# A nanobody against an ASCH domain-containing protein

The target is an ASCH domain-containing protein from a Chloroflexota bacterium.

Target sequence: MTSVTEGSMEKLVLAITAEHADALLDGTRAADHRTSPPAHLPAKAYLAVVGTGTVVGECVLGERSGRTKAGWTLPVTKARRYKRPRPVADFGLQKIPRSFRYV

Starting nanobody, numbered sequentially along the chain: QVQLQESGGGLVQPGGSLRLSCAASGSGGIILAMGWYRQPPGKQREWVATIFLDGKTMYADSVKGRFAISRDNAKNTVYLQMNDLKPEDTAVYYCNAEEPDPNSWGQGTQVTVSS

In silico complex, binder last:
């Protein structure tokens, strides 16, 4: 499996802190780490910054690569910052989910 | 917080090779992944390669096939083998440890590819 087509890739809104979102979007962090990972990976992830009600960019979450006591590690590729933040409602949600939600 | 020390940088001719090393010590946290980033002259720091705990590796498109990241668990050290070096690979190379909190960074090692 050398690529994921648009029609086959699941999409989700990912709750994330501003600091971690910036690191992924600036390319200074290569993975997302969380205790309860999405079941269907790889997935396109919209990065929703907790406390703001906005999505600041997107990336691709890859399949789980390892587990620690801090949770699972999900490789991140194709991170892209939006020119301006978009309200989470543009992605079909009333508010930022606790961890993530498929859309 | 993890302390990281890079070594192995230097001056090399185009087409040459270098091997960078990064020794990790003083860990009080959980290391989730280790990797290499670089900052070319006058440019922003950019990702180069990452190795994850399960041994999976990822590379920037610009270095695929030329660079190889590896880890020696016994030495708590990560390596970057850089082959077929080009002038555009000239940069300060930074080792990085991904942790649940802010990442840890080394001080950088200069790689210069010039004839």
């Amino acid at each position: 499996m050398t690529s994921v087509t648009e029609g086959s890739m699941e999409k989700l809104v990912l709750a994330i802190t501003a600091e971690h979102a910036d690191a992924l979007l600036d390319g200074t962090r290569a993975a997302d780490h969380r205790t309860s990972p999405p079941a269907h990976l790889p997935a396109k992830a919209y990065l929703a910054v907790v406390g703001t009600g906005t999505v600041v960019g997107e990336c691709v979450l890859g399949e789980r690569s390892g587990r620690t006591k801090a949770g699972w590690t999900l490789p991140v590729t194709k991170a892209r910052r939006y020119k301006r933040p978009r309200p989470v409602a543009d992605f079909g949600l009333q508010k930022i989910p606790r961890s993530f939600r498929y859309v | 917080q993890v302390q990281l020390q890079e070594s192995g940088g230097g001056l090399v001719q185009p087409g040459g090779s270098l091997r960078l090393s990064c020794a990790a010590s003083g860990s009080g946290g959980i290391i989730l992944a280790m990797g290499w980033y670089r900052q070319p002259p006058g440019k922003q720091r950019e990702w180069v390669a990452t190795i994850f705990l399960d041994g999976k590796t990822m590379y920037a498109d610009s270095v695929k096939g030329r660079f190889a990241i590896s880890r020696d668990n016994a030495k708590n050290t990560v390596y970057l083998q850089m082959n077929d070096l080009k002038p555009e690979d000239t940069a300060v190379y930074y080792c990085n440890a991904e942790e649940p909190d802010p990442n840890s960074w080394g001080q950088g090692t200069q790689v210069t590819v010039s004839s």

All structures and binding outcomes here are computed predictions, and none has been tested by experiment.

## The loops facing target residues 65 to 75

Design 1: what does the CDR1 mutation I30Y do?

Result: It comes out level in the prediction, so the starting design remains the incumbent, the best so far. Tyrosine lies against target T68 and K69 just as isoleucine does, and its ring brings no apparent advantage.

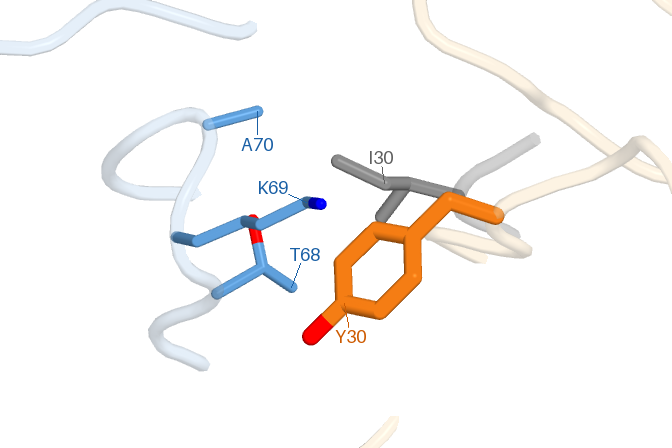
I30Y beside target T68, K69 and A70, with the old side chain in gray, the new one in orange and target residues in blue. Only one of the repeated predictions is pictured each time, with dashes for its possible hydrogen bonds; the text counts only contacts that most of the models share.

Design 2: how do I30D and L32H in CDR1 fare with D54T in CDR2?

Result: The trio comes out behind in the prediction, with no reliable binding pose. In the incumbent, binder I30 touches target T68 and K69, L32 touches target H33 and T68, and D54 touches target S65. Making the CDR1 surface more polar may hurt, but no single mutation can be blamed.

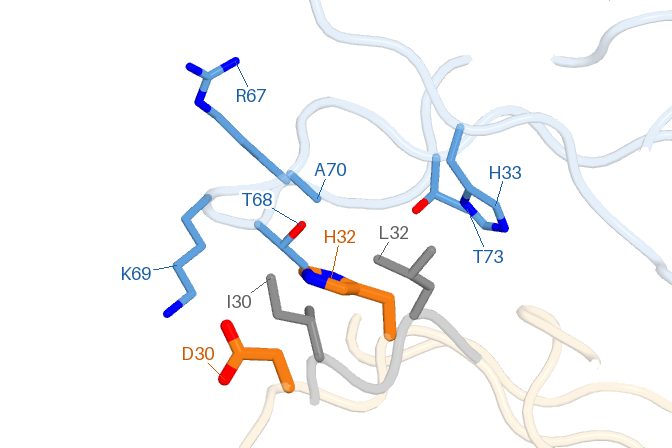
L32H and I30D overlaid on the incumbent's pose, near target H33, T68 and K69.

Design 3: what about D54N alone?

Result: The prediction puts it behind, and its placement is uncertain. Binder D54 rests on target S65. Asparagine keeps the shape but removes the charge, which may matter near target R64 and R67, although no salt bridge is modelled there.

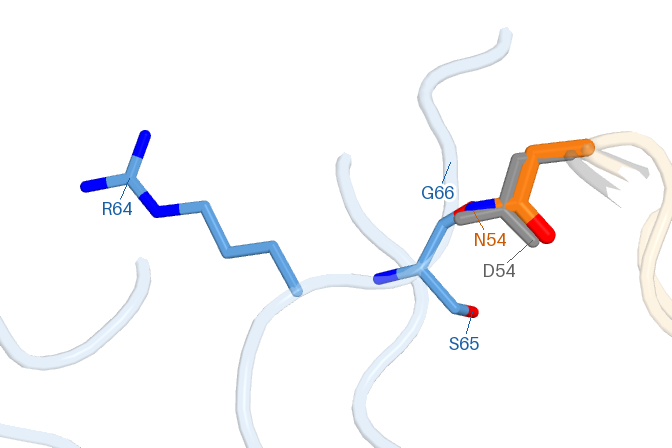
D54N overlaid on the incumbent's pose, near target R64, S65 and G66.

Design 4: what happens with K56G in CDR2 and P100V in CDR3?

Result: This pair falls behind in the prediction and finds no dependable pose. In the incumbent, binder K56 leans on target S65, while P100 touches target A70 and hydrogen-bonds through its backbone to target H20. Gaining a glycine or losing a proline could loosen either loop.

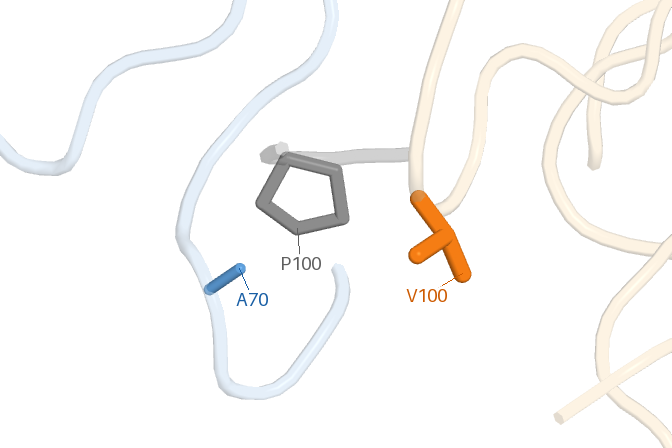
P100V overlaid on the incumbent's pose, near target A70.

Design 5: how does F52H in CDR2 fare with P100W?

Result: It comes out behind in the prediction, without a trustworthy pose. Binder F52 covers target S65, T73 and P75, a patch that the smaller, more polar histidine may suit less well. Tryptophan also replaces a compact proline with a bulky ring, so either mutation could be responsible.

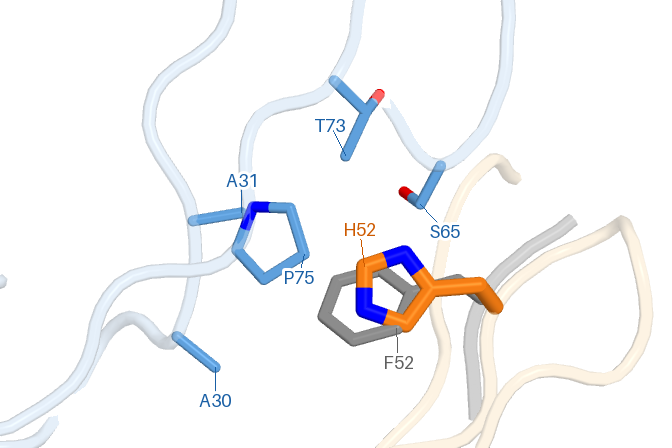
F52H overlaid on the incumbent's pose, near target S65, T73 and P75.

Design 6: what follows from L53Y in CDR2 and P102L in CDR3?

Result: The prediction is a tie, and the incumbent stays. Binder Y53 settles against target T68, which leucine only grazes, and D54 gains contact with target G66. Binder position 102 just brushes target R29 either way. Extra contact does not guarantee a better design.

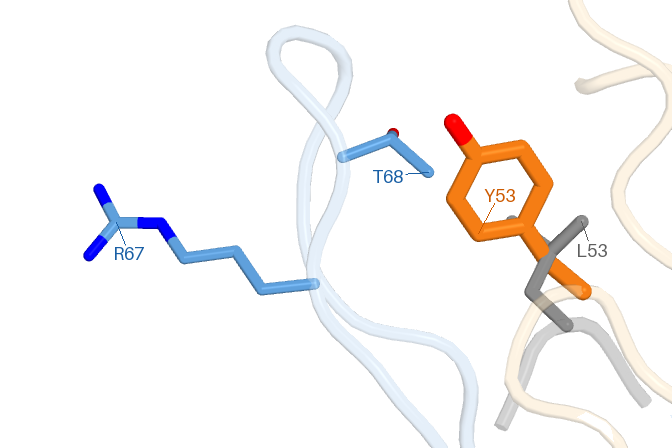
L53Y beside target R67 and T68.

## CDR3 and target residues 29 to 33

Design 7: what does E98F do in CDR3?

Result: Phenylalanine comes out behind in the prediction, leaving the pose unresolved. Binder E98 forms a salt bridge with target R29 and hydrogen-bonds to target H33 and the backbone of A30 and A31. A nonpolar ring cannot supply those bonds.

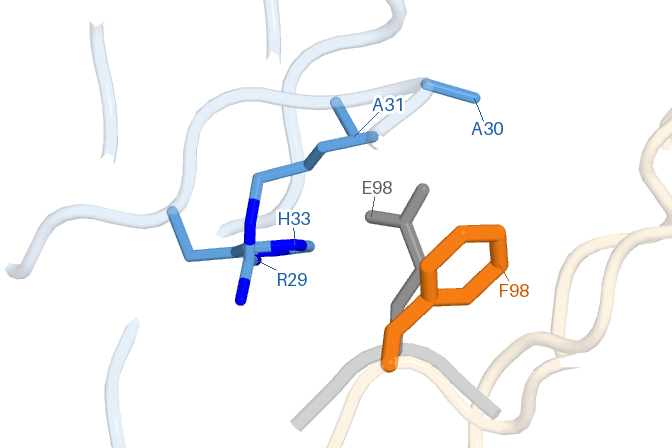
E98F overlaid on the incumbent's pose, near target R29, A30, A31 and H33.

Design 8: and E98D?

Result: Aspartate also lands behind in the prediction, with no reliable pose. It keeps the negative charge but is one carbon shorter, suggesting that glutamate's reach is needed to engage target R29, H33 and the backbone between them.

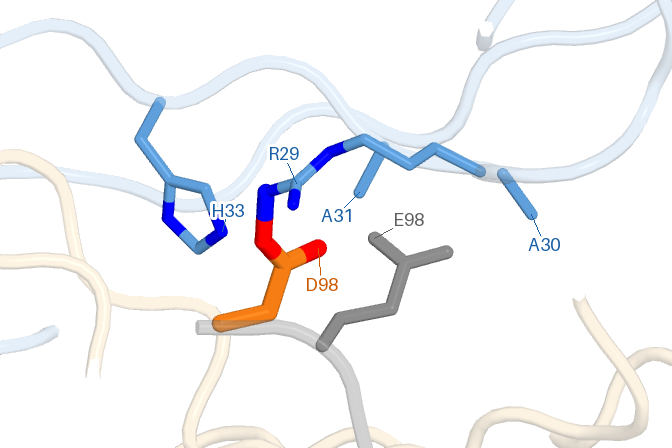
E98D near target R29, A30, A31 and H33.

## CDR1, CDR2 and the surrounding contacts

Design 9: how does I30D fare alone?

Result: It comes out ahead in the prediction and becomes the incumbent. Binder D30 gives up isoleucine's contacts with target T68 and K69 and makes no lasting ones, so contacts do not explain the gain. Distant attraction to the lysine is one possibility. Design 2's setback now points toward L32H, D54T or the combination.

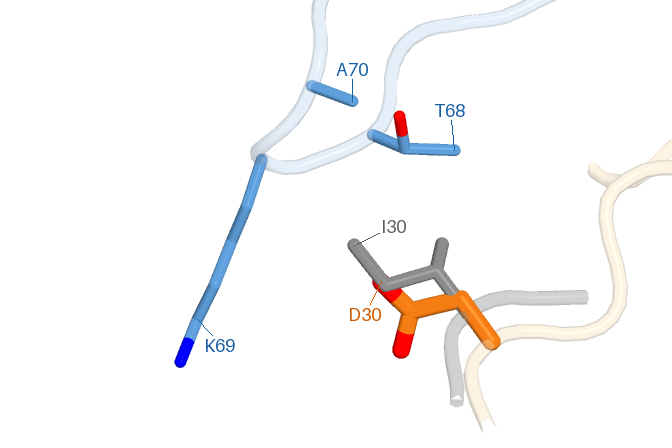
I30D near target T68, K69 and A70.

Design 10: what does M58Y do in CDR2?

Result: The prediction places it far behind, with no credible pose. Binder M58 lies on target P75. Methionine is slim and flexible, and a rigid aromatic ring may not fit the same space.

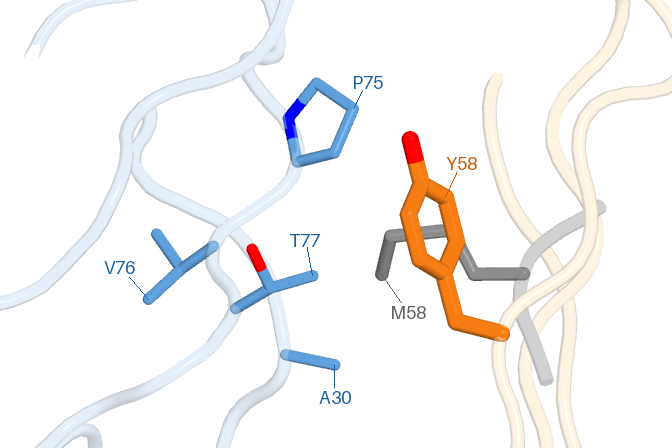
M58Y near target A30, P75, V76 and T77.

Design 11: what happens when L32Q, D54L and E98Y are combined?

Result: They come out far behind in the prediction, and the binder cannot be placed reliably. The mutations replace the leucine against target H33 and T68, the aspartate against target S65, and the glutamate paired with target R29. Losing E98 is a plausible cause, given designs 7 and 8, but it is not isolated here.

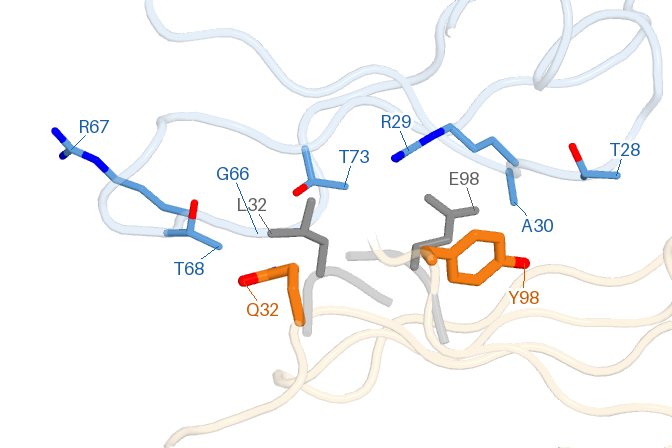
E98Y and L32Q overlaid on the incumbent's pose, near target R29, A30, T68 and T73.

Design 12: what about M58R?

Result: Arginine ends up far behind in the prediction, with the pose in doubt. It puts a large charged group where methionine meets the nonpolar ring of target P75. Like tyrosine, it may be too bulky or polar for this spot.

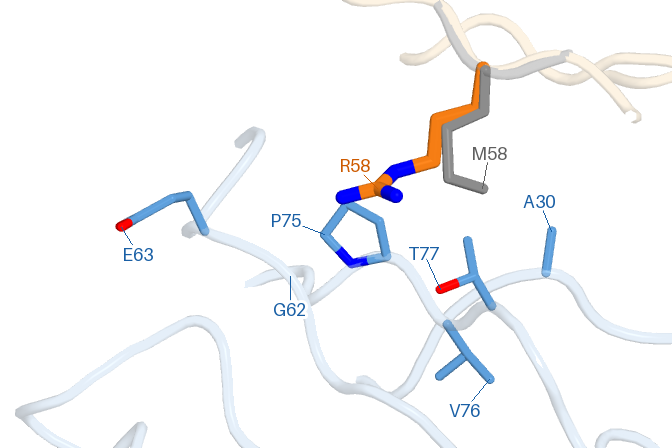
M58R overlaid on the incumbent's pose, near target P75, V76 and T77.

Design 13: how do G28I in CDR1 and L53V in CDR2 fare?

Result: The pair comes out ahead in the prediction and is carried forward. Binder V53 rests on target T68, where leucine only skims R67 and T68, and binder L32 gains contact with target A70. Binder position 28 has no steady contact before or after. Valine may seat the loop better, or isoleucine may restrain CDR1.

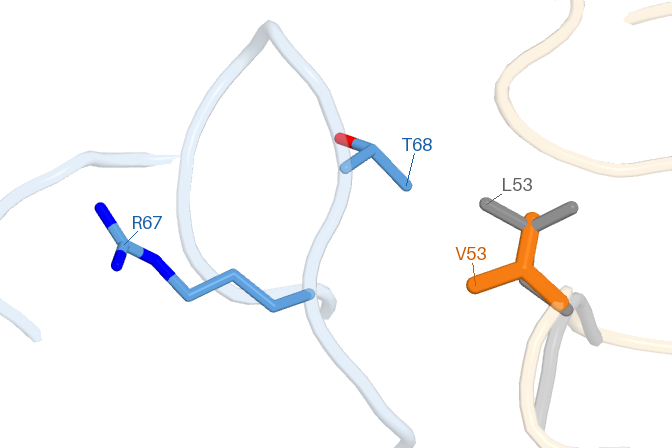
L53V beside target R67 and T68.

Design 14: what does L32A do?

Result: Alanine moves ahead in the prediction, giving a new incumbent. Binder residue 32 trades target H33, T68 and A70 for T73. In CDR3, E98 gains contact with target A30 and a hydrogen bond to the A31 backbone, while P100's backbone bonds to target R29.

Meanwhile, binder F52 leaves target A31, V53 leaves target T68, and D54 loses a hydrogen bond to the target G66 backbone. The smaller side chain seems to let the interface shift in favor of CDR3.

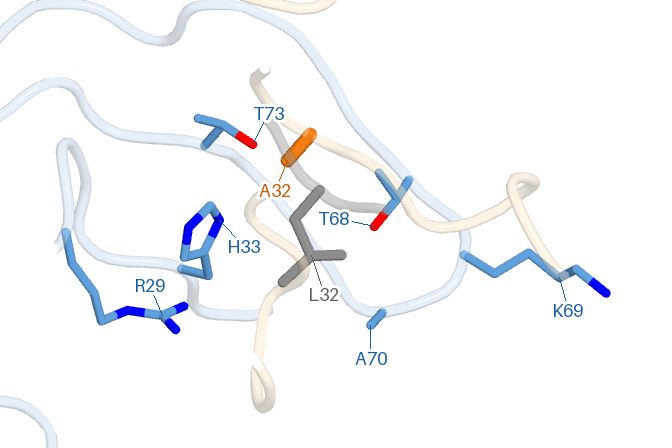
L32A near target H33, T68, A70 and T73.

Design 15: what follows from G29N and A33L in CDR1 with V53I in CDR2?

Result: Together they come out ahead in the prediction, and all are kept. Binder L33 lightly touches target A30, A31, H33 and T73, where alanine has no steady contact. I53 lies on target G66 as valine does, and binder position 29 stays out of regular contact.

Binder D101 gains a salt bridge to target R29, while E99 loses its backbone bond to that arginine, and T50 and E98 stop packing against target A30. Better filling and the new charge pair may help, but the credit cannot be divided among the mutations.

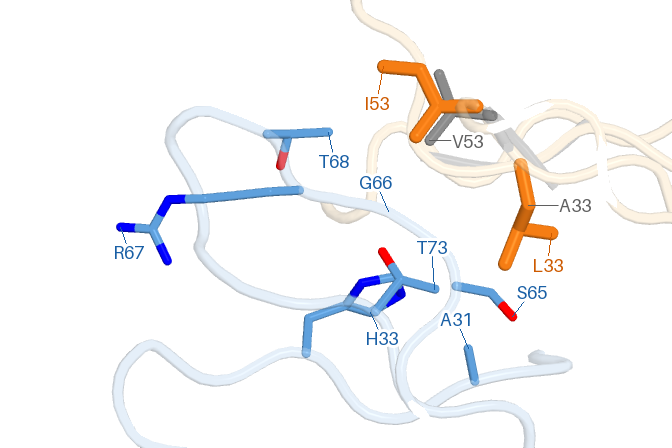
V53I and A33L near target A31, H33, G66 and T73.

## The target strands at P75 and H33

Design 16: what does M58L do?

Result: Leucine comes out behind in the prediction. Like methionine, it only brushes target P75 and T77, while binder L33 gains packing on target A31 and K56 on target S65. These contacts do not explain the setback, though methionine's unbranched shape may matter.

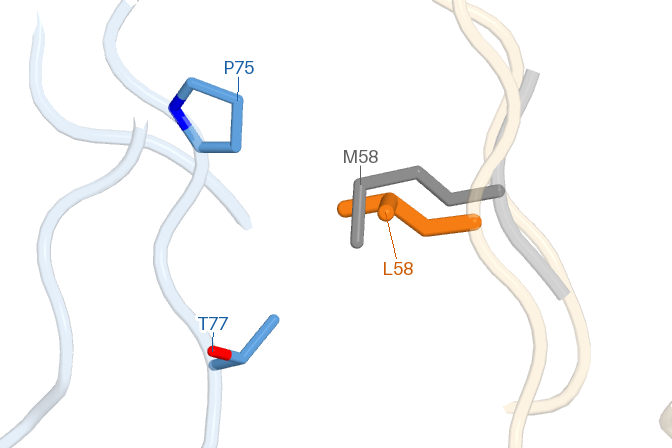
M58L beside target P75 and T77.

Design 17: how does E98R fare?

Result: The prediction leaves it far behind, with no convincing pose. Arginine puts a positive charge where glutamate pairs with target R29. It probably repels that residue, and it cannot accept glutamate's hydrogen bonds from the target backbone.

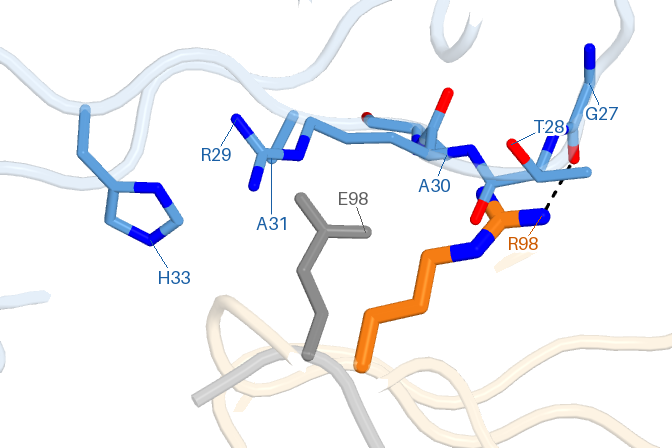
E98R near target R29, A30, A31 and H33.

## What this target wants

Design 15 is the best overall and comes out far ahead of the start in the prediction, with a confidently modelled interface. Its net mutations are G28I, G29N, I30D, L32A, A33L and L53I.

Final sequence: QVQLQESGGGLVQPGGSLRLSCAASGSINDIALMGWYRQPPGKQREWVATIFIDGKTMYADSVKGRFAISRDNAKNTVYLQMNDLKPEDTAVYYCNAEEPDPNSWGQGTQVTVSS

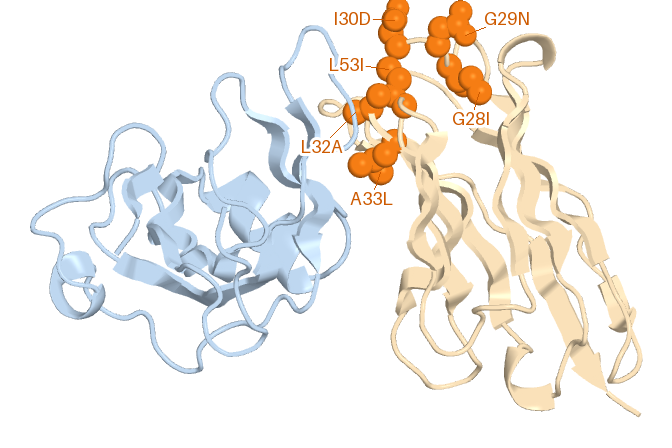
The final complex, with the target in pale blue, the binder in pale orange and side chains that differ from the start as orange spheres.

The predictions favor glutamate at binder position 98, with the charge and length to engage target R29, H33 and the backbone of A30 and A31. Around it, binder D101 pairs with target R29 and hydrogen-bonds to H20. Binder P100 lies against target H33 and A70, and binder N103 and framework W105 meet target T28.

In CDR2, the favored design keeps aromatic F52 over target S65, T73 and P75, aliphatic I53 on target G66, and acidic D54 beside target S65 and G66. The case for F52, as for P100, rests on contacts and combined mutations only. Methionine is preferred at binder position 58 despite its light contact.

In CDR1, the predictions favor aspartate at position 30 and a small alanine at 32. They argue against shortening E98 or making it aromatic or positive, against neutralizing D54, and against tyrosine, arginine or leucine in place of M58.